Changing an antibody Fv against a Bacillota PTS EIIB domain

The target is a PTS EIIB type-3 domain-containing protein from Bacillota: MKILLACNLGMSTSLLVEKIKEEAKKKNIDAEVDAVPFDKVALSVNQTDILLLGPQVRYLVNKFKDQFGDKIPVIEAMNMSDYALLKADNILRDAMDLYNKKK

The starting Fv, numbered sequentially along each chain, is: VH: EVQLVESGGGLVKPGGSLKLSCAASGFTSNFNIESWVRQTPEKRLEWVAMIITLEGETYYPDSVKGRFTISRDNAKNTLYLQMSSLRSEDTAMYYCARDDMLTDSLYWGQGTLVTVSS VL: DIQMTQSPASQSASLGESVTITCLASQTISIALAWYQQKPGKSPQLLIYAISNLADGVPSRFSGSGSGTKFSFKISSLQAEDFVSYYCQQYNVKYTTFGGGTKLEIK

This is the structural model for those sequences.
């Protein structure tokens, strides 16, 4: 599966991407994880299963659901506390719970 | 107005210790990734410490691991670098840098000079 | 750790020319590649993030490209203020590393 994180610069989300990859490996989840600036999401949405928005761009959730919701099963903003503390286990768990409900 | 101001640099003998400070002002949250980056006399840039401010997790490259300690005083909004067992190759301009996670904005200080010489 | 090999170490050029600076990563990185400008006596300033995105306020004559292990930074129509130093940075893994730098000098 493919998990895409979207934010402004991608610097803090790149560290979070690495932590999510480590957590997925621990849980034997086969996931490709990447981060993009929010204004480049359209170029990277092909075959994306889960789009997670950083808190700084949470105001875009409904816009992205309208624009990409027929291509991306899960589009949500990350919890602000989990993002700020880089709680990759919580972020991955919540994303997987939403993804499994959509199946 | 956002500012980062480093201090505490100076001349120290090999084997000595020094504590650098980076005072931050104009920031309203503790949701940051903060770093120390040094620039050698040869103009090479080298990351030497990182802290995730609220969570407190720290990271170091092997070149300084065990000798340098990054820490933070949240109440003073001040970042520290405790340096020990200093070597001549630690001579550099030391910058603090801050990525504000809520805005994803990157800020740099102006640096403080550390000279390690006999 | 990922090593970043930046070339050239120095480059001479004239006003109005274009220059290209290259960084090679020791292993594949995704999009977490930045370019910085550093003026004498100043801290580094972010120009480009995520390979090709201009930071706020950066002129369009600056551009970045690349993928995998090879990344390029280009300045078109060089201005007098562009004759300073430039660095790439990878921030794709836990630890970040910088290229060795390129000093751009006016002919």
């Amino acid at each position: 599966m493919k998990i895409l994180l979207a934010c402004n610069l991608g610097m803090s989300t790149s560290l979070l991407v690495e932590k999510i990859k480590e957590e997925a490996k621990k849980k034997n989840i086969d996931a490709e994880v990447d981060a993009v600036p929010f204004d480049k999401v359209a170029l990277s949405v092909n075959q994306t299963d889960i789009l997670l928005l950083g808190p700084q761009v949470r105001y875009l959730v409904n816009k992205f659901k309208d624009q990409f919701g027929d291509k991306i099963p899960v589009i949500e903003a990350m919890n602000m506390s989990d993002y700020a503390l880089l709680k990759a286990d919580n972020i991955l768990r919540d994303a997987m719970d939403l993804y499994n409900k959509k199946k | 107005e956002v500012q980062l101001v480093e201090s505490g640099g100076g001349l120290v003998k090999p084997g000595g210790s020094l504590k650098l400070s980076c005072a931050a002002s104009g920031f309203t949250s503790n949701f940051n990734i903060e770093s120390w980056v040094r620039q050698t006399p040869e103009k090479r840039l080298e990351w030497v410490a990182m802290i995730i401010t609220l969570e407190g997790e720290t990271y170091y490259p092997d070149s300084v691991k065990g000798r340098f300690t990054i820490s933070r005083d949240n109440a003073k909004n001040t970042l520290y670098l405790q340096m020990s067992s200093l070597r001549s190759e630690d001579t550099a301009m030391y910058y603090c840098a801050r990525d504000d996670m809520l805005t994803d904005s990157l800020y740099w200080g102006q640096g403080t000079l550390v000279t390690v010489s006999s | 750790d990922i090593q970043m090999t930046q070339s050239p170490a120095s480059q001479s050029a004239s006003l109005g020319e274009s220059v290209t600076i290259t960084c090679l990563a020791s292993q594949t990185i995704s999009i977490a590649l930045a370019w910085y400008q550093q003026k004498p006596g100043k801290s580094p300033q972010l120009l480009i993030y995520a390979i090709s995105n201009l930071a706020d306020g950066v002129p369009s004559r600056f551009s970045g490209s690349g993928s995998g292990t090879k990344f390029s930074f280009k300045i078109s129509s060089l201005q007098a203020e562009d004759f300073v130093s430039y660095y790439c940075q990878q921030y794709n893994v836990k630890y970040t590393t910088f290229g060795g730098g390129t000093k751009l000098e006016i002919k």

All structures here, and every judgment of whether a change strengthens, weakens or preserves binding, are computed rather than measured.

With light-chain Y91I installed, the Fv is predicted to bind less well than the parent sequence. Tyr91, in CDR-L3, rests against the target's Met11. With isoleucine there, the complex cannot be modelled reliably, so the new contacts are unknown. A short, branched side chain may be a poor substitute for a broad ring.

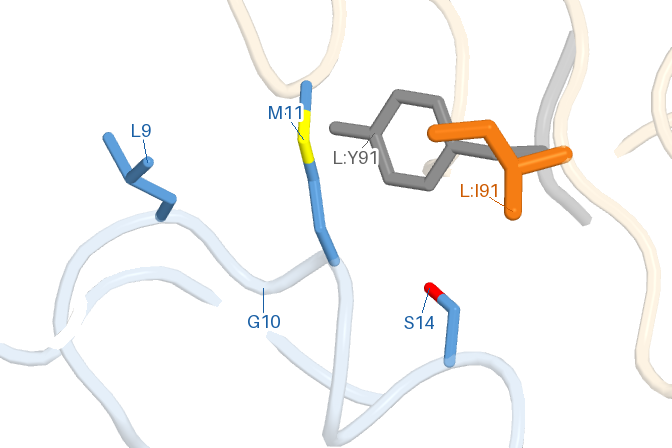
Light-chain Y91I, laid onto the parent's pose near target Leu9, Gly10, Met11 and Ser14, with the old side chain gray, the new one orange and target residues blue. Only one of the repeated predictions is pictured each time, with dashes for its possible hydrogen bonds; only those that persist from model to model count as bonds in the text.

The light-chain Y91M variant is compared with the parent sequence, and its predicted binding is worse. Methionine is longer and more flexible than isoleucine, yet its placement against target Met11 is equally uncertain. Together, these variants suggest that hydrophobicity alone cannot replace tyrosine's ring and hydroxyl. Tyr91 stays.

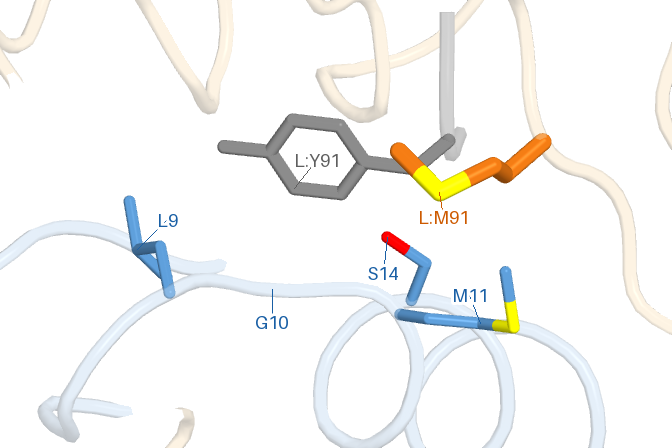
Light-chain Y91M beside target Leu9, Gly10, Met11 and Ser14.

In predicted binding, heavy-chain L102N is a step backward. Leu102, in CDR-H3, lies against the target's Met80, while the asparagine variant yields no dependable structure. The two side chains are similar in size, so the likely problem is a polar amide facing a nonpolar partner.

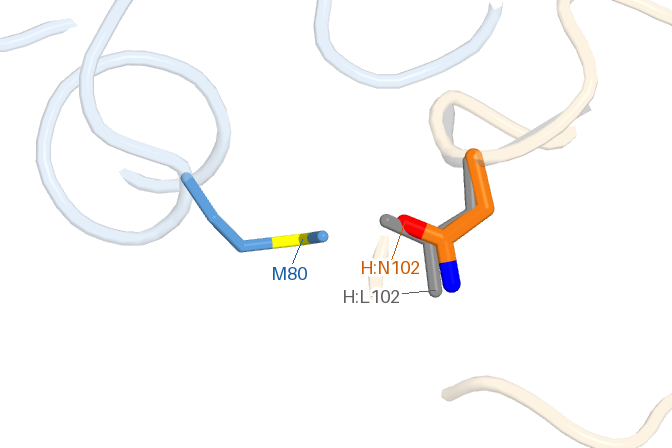
Heavy-chain L102N beside target Met80.

With heavy-chain L102S in place, the Fv is expected to be an inferior binder. Again the model cannot settle on a binding mode. Serine is both small and polar, and, like asparagine, it probably fails to supply the hydrophobic surface that target Met80 finds in leucine. Leu102 is kept.

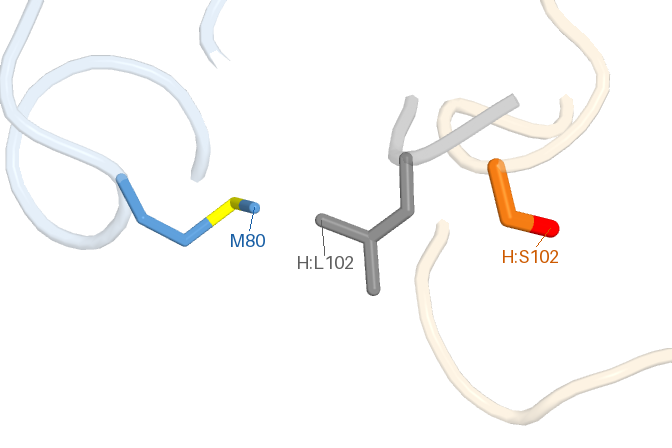
Heavy-chain L102S beside target Met80.

Set against the parent sequence, the light-chain A34N variant is predicted to bind more weakly. Ala34, in CDR-L1, only grazes the target's Met11, and the variant has no trustworthy modelled arrangement. A lightly touching residue can still matter: a larger, polar group here may crowd the space that Met11 occupies.

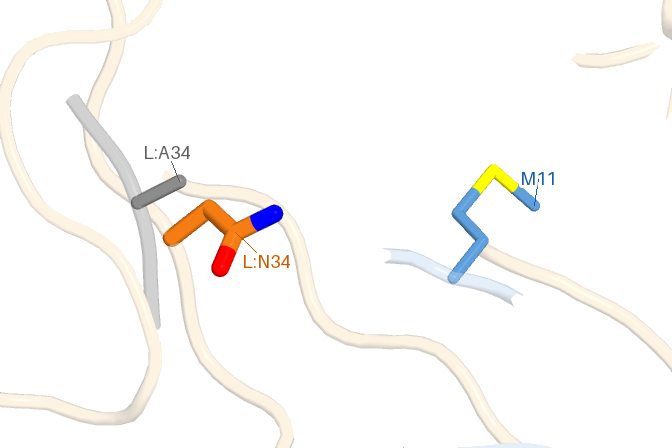
Light-chain A34N beside target Met11.

For computed binding, heavy-chain E55V with heavy-chain D104G is neither a clear gain nor a clear loss. In CDR-H2, Val55 makes a hydrophobic contact with target Leu85, which glutamate only brushed. In CDR-H3, Asp104 had touched target Asn8 and Leu9 and hydrogen-bonded to the backbone of Leu9 and Gly10, whereas glycine keeps just a faint contact with Asn8. Other contacts shift too, with heavy-chain Met101 gaining hydrogen bonds and heavy-chain Asp99 losing its bond to target Ser12. Gains may offset losses, but the changes cannot be judged separately, and neither is carried forward.

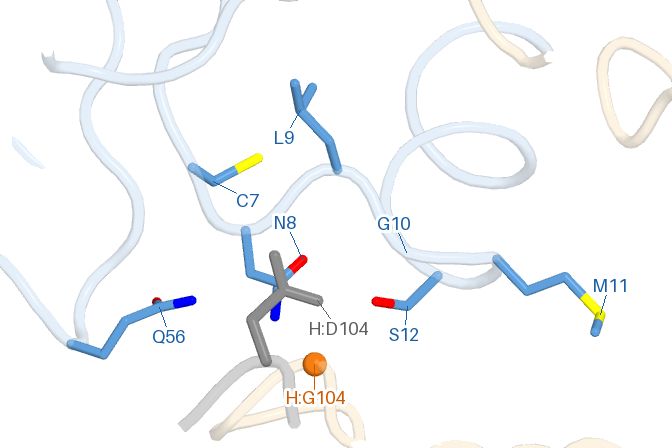
Heavy-chain D104G beside target Asn8, Leu9, Gly10 and Ser12.

Carrying light-chain Y49D and N53G, the Fv is predicted to be a poorer binder. Framework Tyr49 covers target Leu9 and Pro37, while Asn53, in CDR-L2, touches target Pro37 and Lys40 and hydrogen-bonds to Asp39. The variant cannot be placed with confidence. Trading a ring for a charge beside nonpolar residues could hurt, as could deleting a hydrogen-bonding side chain, and either or both may be responsible.

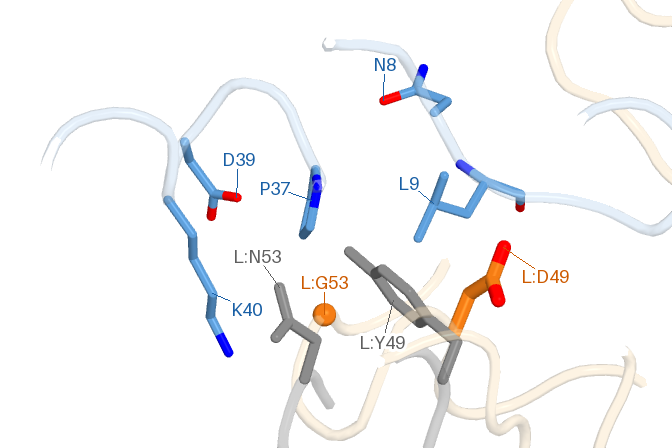
Light-chain Y49D and N53G beside target Leu9, Pro37, Asp39 and Lys40.

The heavy-chain D104N variant is judged worse than the parent sequence in modelled binding. Asparagine keeps aspartate's shape but loses its charge, which could weaken hydrogen bonds to the backbone of target Leu9 and Gly10. However, glycine was tolerated here alongside E55V, so the charge is not always required. With no reliable structure for this variant, the contacts leave the difference unexplained.

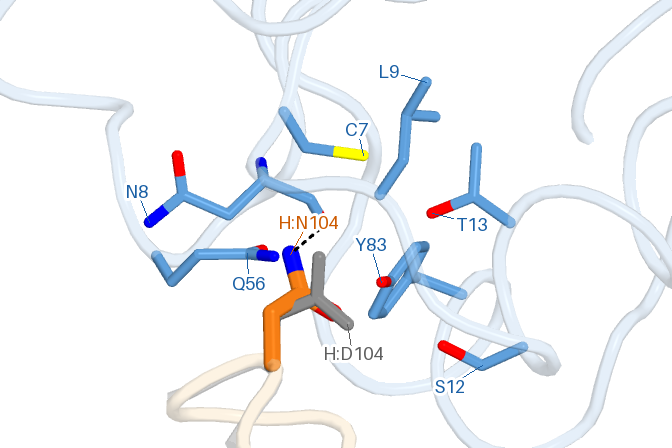
Heavy-chain D104N beside target Asn8, Leu9, Ser12 and Gln56.

In predicted binding, heavy-chain I33L with light-chain V93T is an improvement. Ile33, in CDR-H1, contacted target Ser12, and leucine, which branches farther from the backbone, reaches Met11 as well. Light-chain position 93, in CDR-L3, only skims target Glu18 before and after. Elsewhere, light-chain Tyr91 gains contact and a hydrogen bond with the target's Leu9, and heavy-chain Leu102 reaches target Tyr83, while heavy-chain Asp104 loses its bond to Leu9. Better packing around Met11 is a plausible explanation, but neither change is tested alone. Both enter the parent sequence.

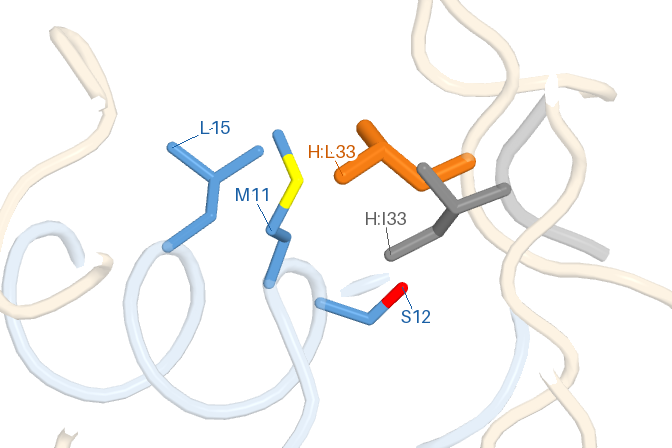
Heavy-chain I33L beside target Met11, Ser12 and Leu15.

With light-chain A50L installed, the Fv is expected to bind far less well. In the parent sequence, Ala50 of CDR-L2 sits against target Leu9 and Pro37, and its backbone hydrogen-bonds to Lys40. The leucine variant gives no credible complex. Although these neighbors are largely nonpolar, a methyl group already reaches them, so extra bulk probably does not fit.

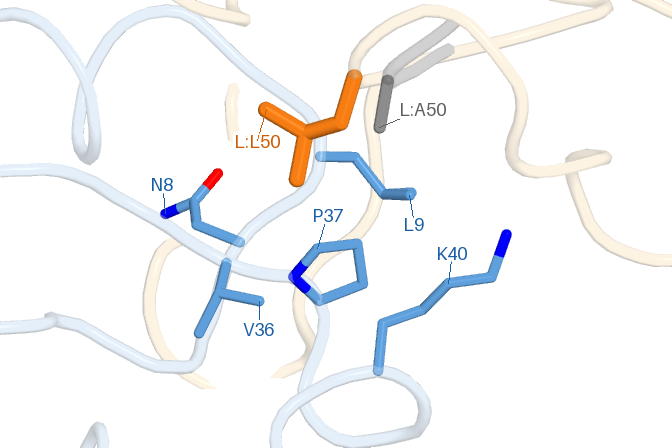
Light-chain A50L beside target Leu9, Pro37 and Lys40.

The heavy-chain M101I variant is predicted to bind better than the parent sequence. Met101, in CDR-H3, touched target Ser12, Thr13, Tyr83 and Leu86, with its backbone hydrogen-bonding to Asn8 and Gln56. Isoleucine keeps Ser12, Tyr83 and Leu86, exchanges Thr13 for Ala84, and loses those bonds. Heavy-chain Leu102 now bonds to target Gln56 and heavy-chain Phe31 meets target Leu85, although heavy-chain Asp99 lets go of target Ser12. A stiffer, branched side chain may suit this mostly hydrophobic patch well enough to outweigh the lost bonds. M101I is carried forward.

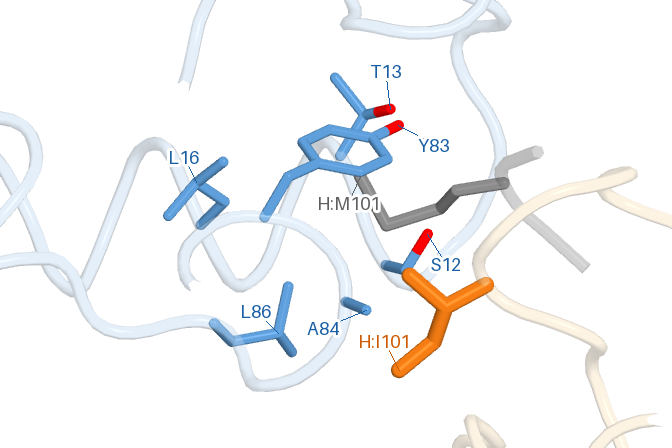
Heavy-chain M101I beside target Ser12, Thr13, Tyr83, Ala84 and Leu86.

For modelled binding, light-chain A50E is a step down from the parent sequence. Glutamate keeps alanine's contact with target Leu9 and adds a hydrogen bond to its backbone, so the contacts alone do not explain the decline. Burying a charge may cost more than the bond repays. Since leucine also fares badly, limited room is the simplest shared explanation, and Ala50 remains.

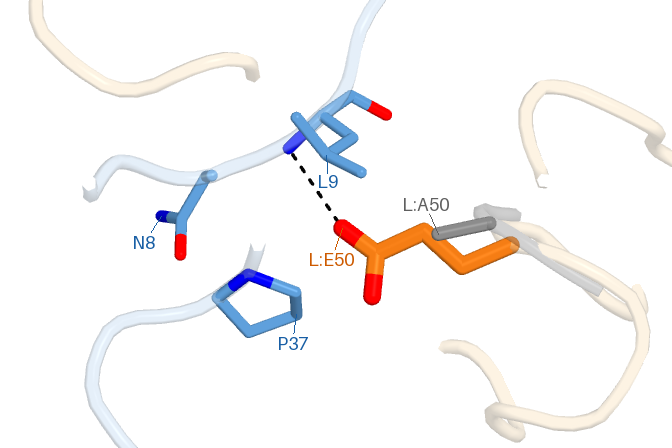
Light-chain A50E beside target Asn8, Leu9 and Pro37.

With heavy-chain M50E and T103H together, the Fv is predicted to be a weaker binder. Met50, in CDR-H2, nestles against target Met11, whereas glutamate makes only marginal contact with Met11 and Leu15. In CDR-H3, Thr103 brushed target Asn8, and histidine finds no consistent partner. Replacing hydrophobic packing with a charge is the likelier cause, though the histidine may contribute. Neither is kept.

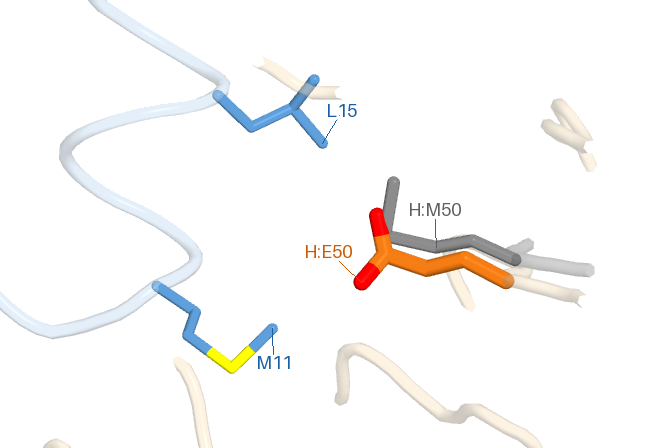
Heavy-chain M50E beside target Met11 and Leu15.

Compared with the parent sequence, the light-chain K94R variant has better computed binding. Lys94, in CDR-L3, formed a salt bridge with target Glu22, lay against Glu18, and hydrogen-bonded to Glu18 through its own backbone. Arginine retains all of this, adds a salt bridge to Glu18 and touches target Leu15. Its broad guanidinium group seems well suited to glutamates one helical turn apart. K94R joins the parent sequence.

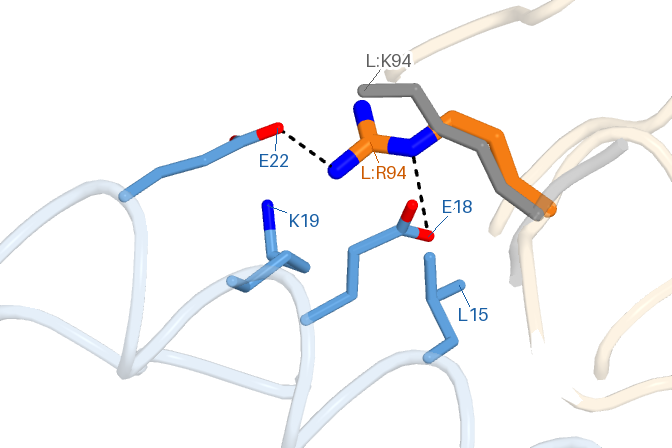
Light-chain K94R beside target Leu15, Glu18 and Glu22.

In predicted binding, light-chain R94Y is a large step backward. Tyrosine still touches target Leu15, but the salt bridges and the backbone hydrogen bond are gone. Read alongside lysine and arginine, this suggests that the position depends on positive charge facing target Glu18 and Glu22. Arg94 stays.

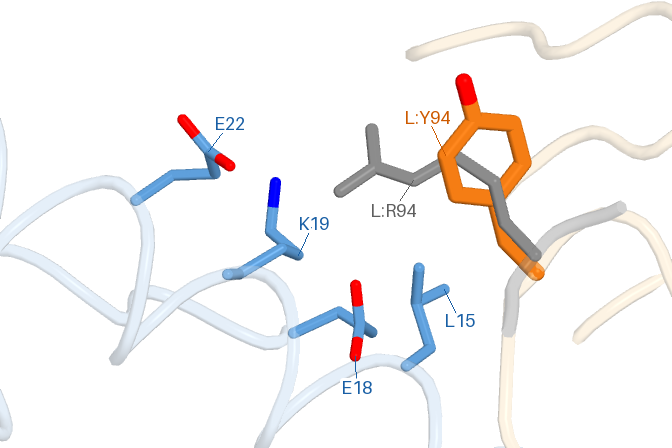
Light-chain R94Y beside target Leu15, Glu18 and Glu22.

With light-chain I31Y installed, the Fv is expected to be a superior binder. In the parent sequence, Ile31 of CDR-L1 contacts just Leu9 on the target. Tyrosine extends across Leu9, Val36, Pro37 and Lys40, probably because its flat ring can cover both nonpolar residues and the hydrocarbon stem of lysine. Heavy-chain Leu54 also gains contact with target Leu85, while heavy-chain Asp104 loses a hydrogen bond to target Ser12. I31Y is retained.

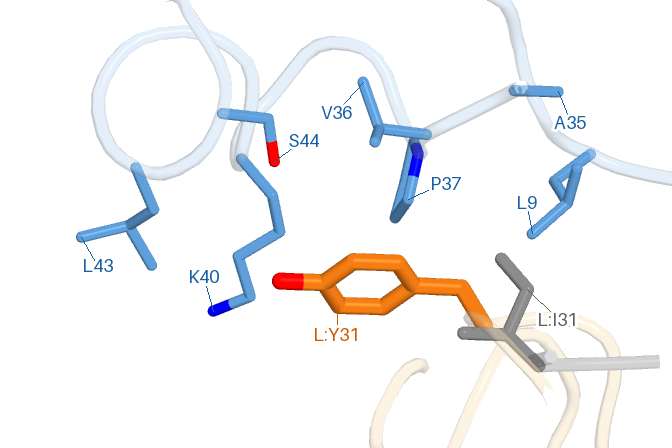
Light-chain I31Y beside target Leu9, Val36, Pro37 and Lys40.

The best design overall combines heavy-chain I33L and M101I with light-chain I31Y, V93T and K94R. It is predicted to bind far better than the starting Fv, with a confidently modelled interface: VH: EVQLVESGGGLVKPGGSLKLSCAASGFTSNFNLESWVRQTPEKRLEWVAMIITLEGETYYPDSVKGRFTISRDNAKNTLYLQMSSLRSEDTAMYYCARDDILTDSLYWGQGTLVTVSS VL: DIQMTQSPASQSASLGESVTITCLASQTISYALAWYQQKPGKSPQLLIYAISNLADGVPSRFSGSGSGTKFSFKISSLQAEDFVSYYCQQYNTRYTTFGGGTKLEIK

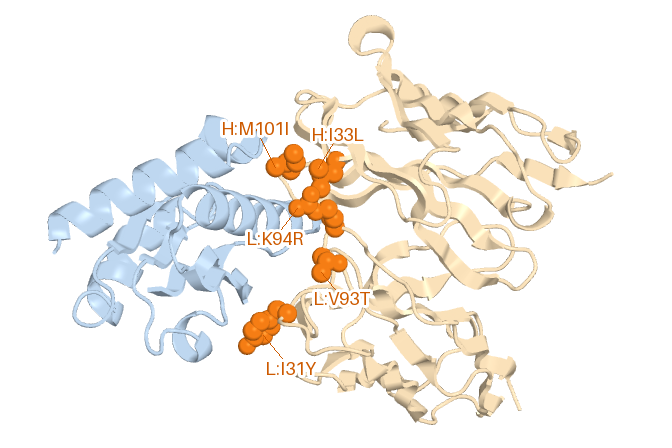
The whole final complex, with the target pale blue, the binder pale orange and side chains that differ from the start as orange spheres.

For this target, the predictions favor a close hydrophobic fit around Met11, supplied by heavy-chain Leu33 and Met50 and by light-chain Tyr91, which also hydrogen-bonds to the target's Leu9 backbone. Target Met80 and the stretch from Tyr83 to Leu86 call for nonpolar partners, especially heavy-chain Ile101 and Leu102, supported by Phe31, Ile52 and Leu54. Target Leu9, Val36, Pro37 and Lys40 suit an aromatic ring at light-chain 31, with a small alanine nearby at light-chain 50. Target Glu18 and Glu22 favor a positive charge at light-chain 94, with arginine ahead of lysine. Heavy-chain Glu57 also pairs with target Lys19, though no variant tests it.

The predictions argue against polar residues at heavy-chain 102, asparagine at heavy-chain 104 or light-chain 34, larger side chains at light-chain 50, aliphatic replacements for light-chain Tyr91, and loss of the charge at light-chain 94. On the weaker evidence of paired changes, they also favor keeping heavy-chain Met50 and Thr103 and light-chain Tyr49 and Asn53.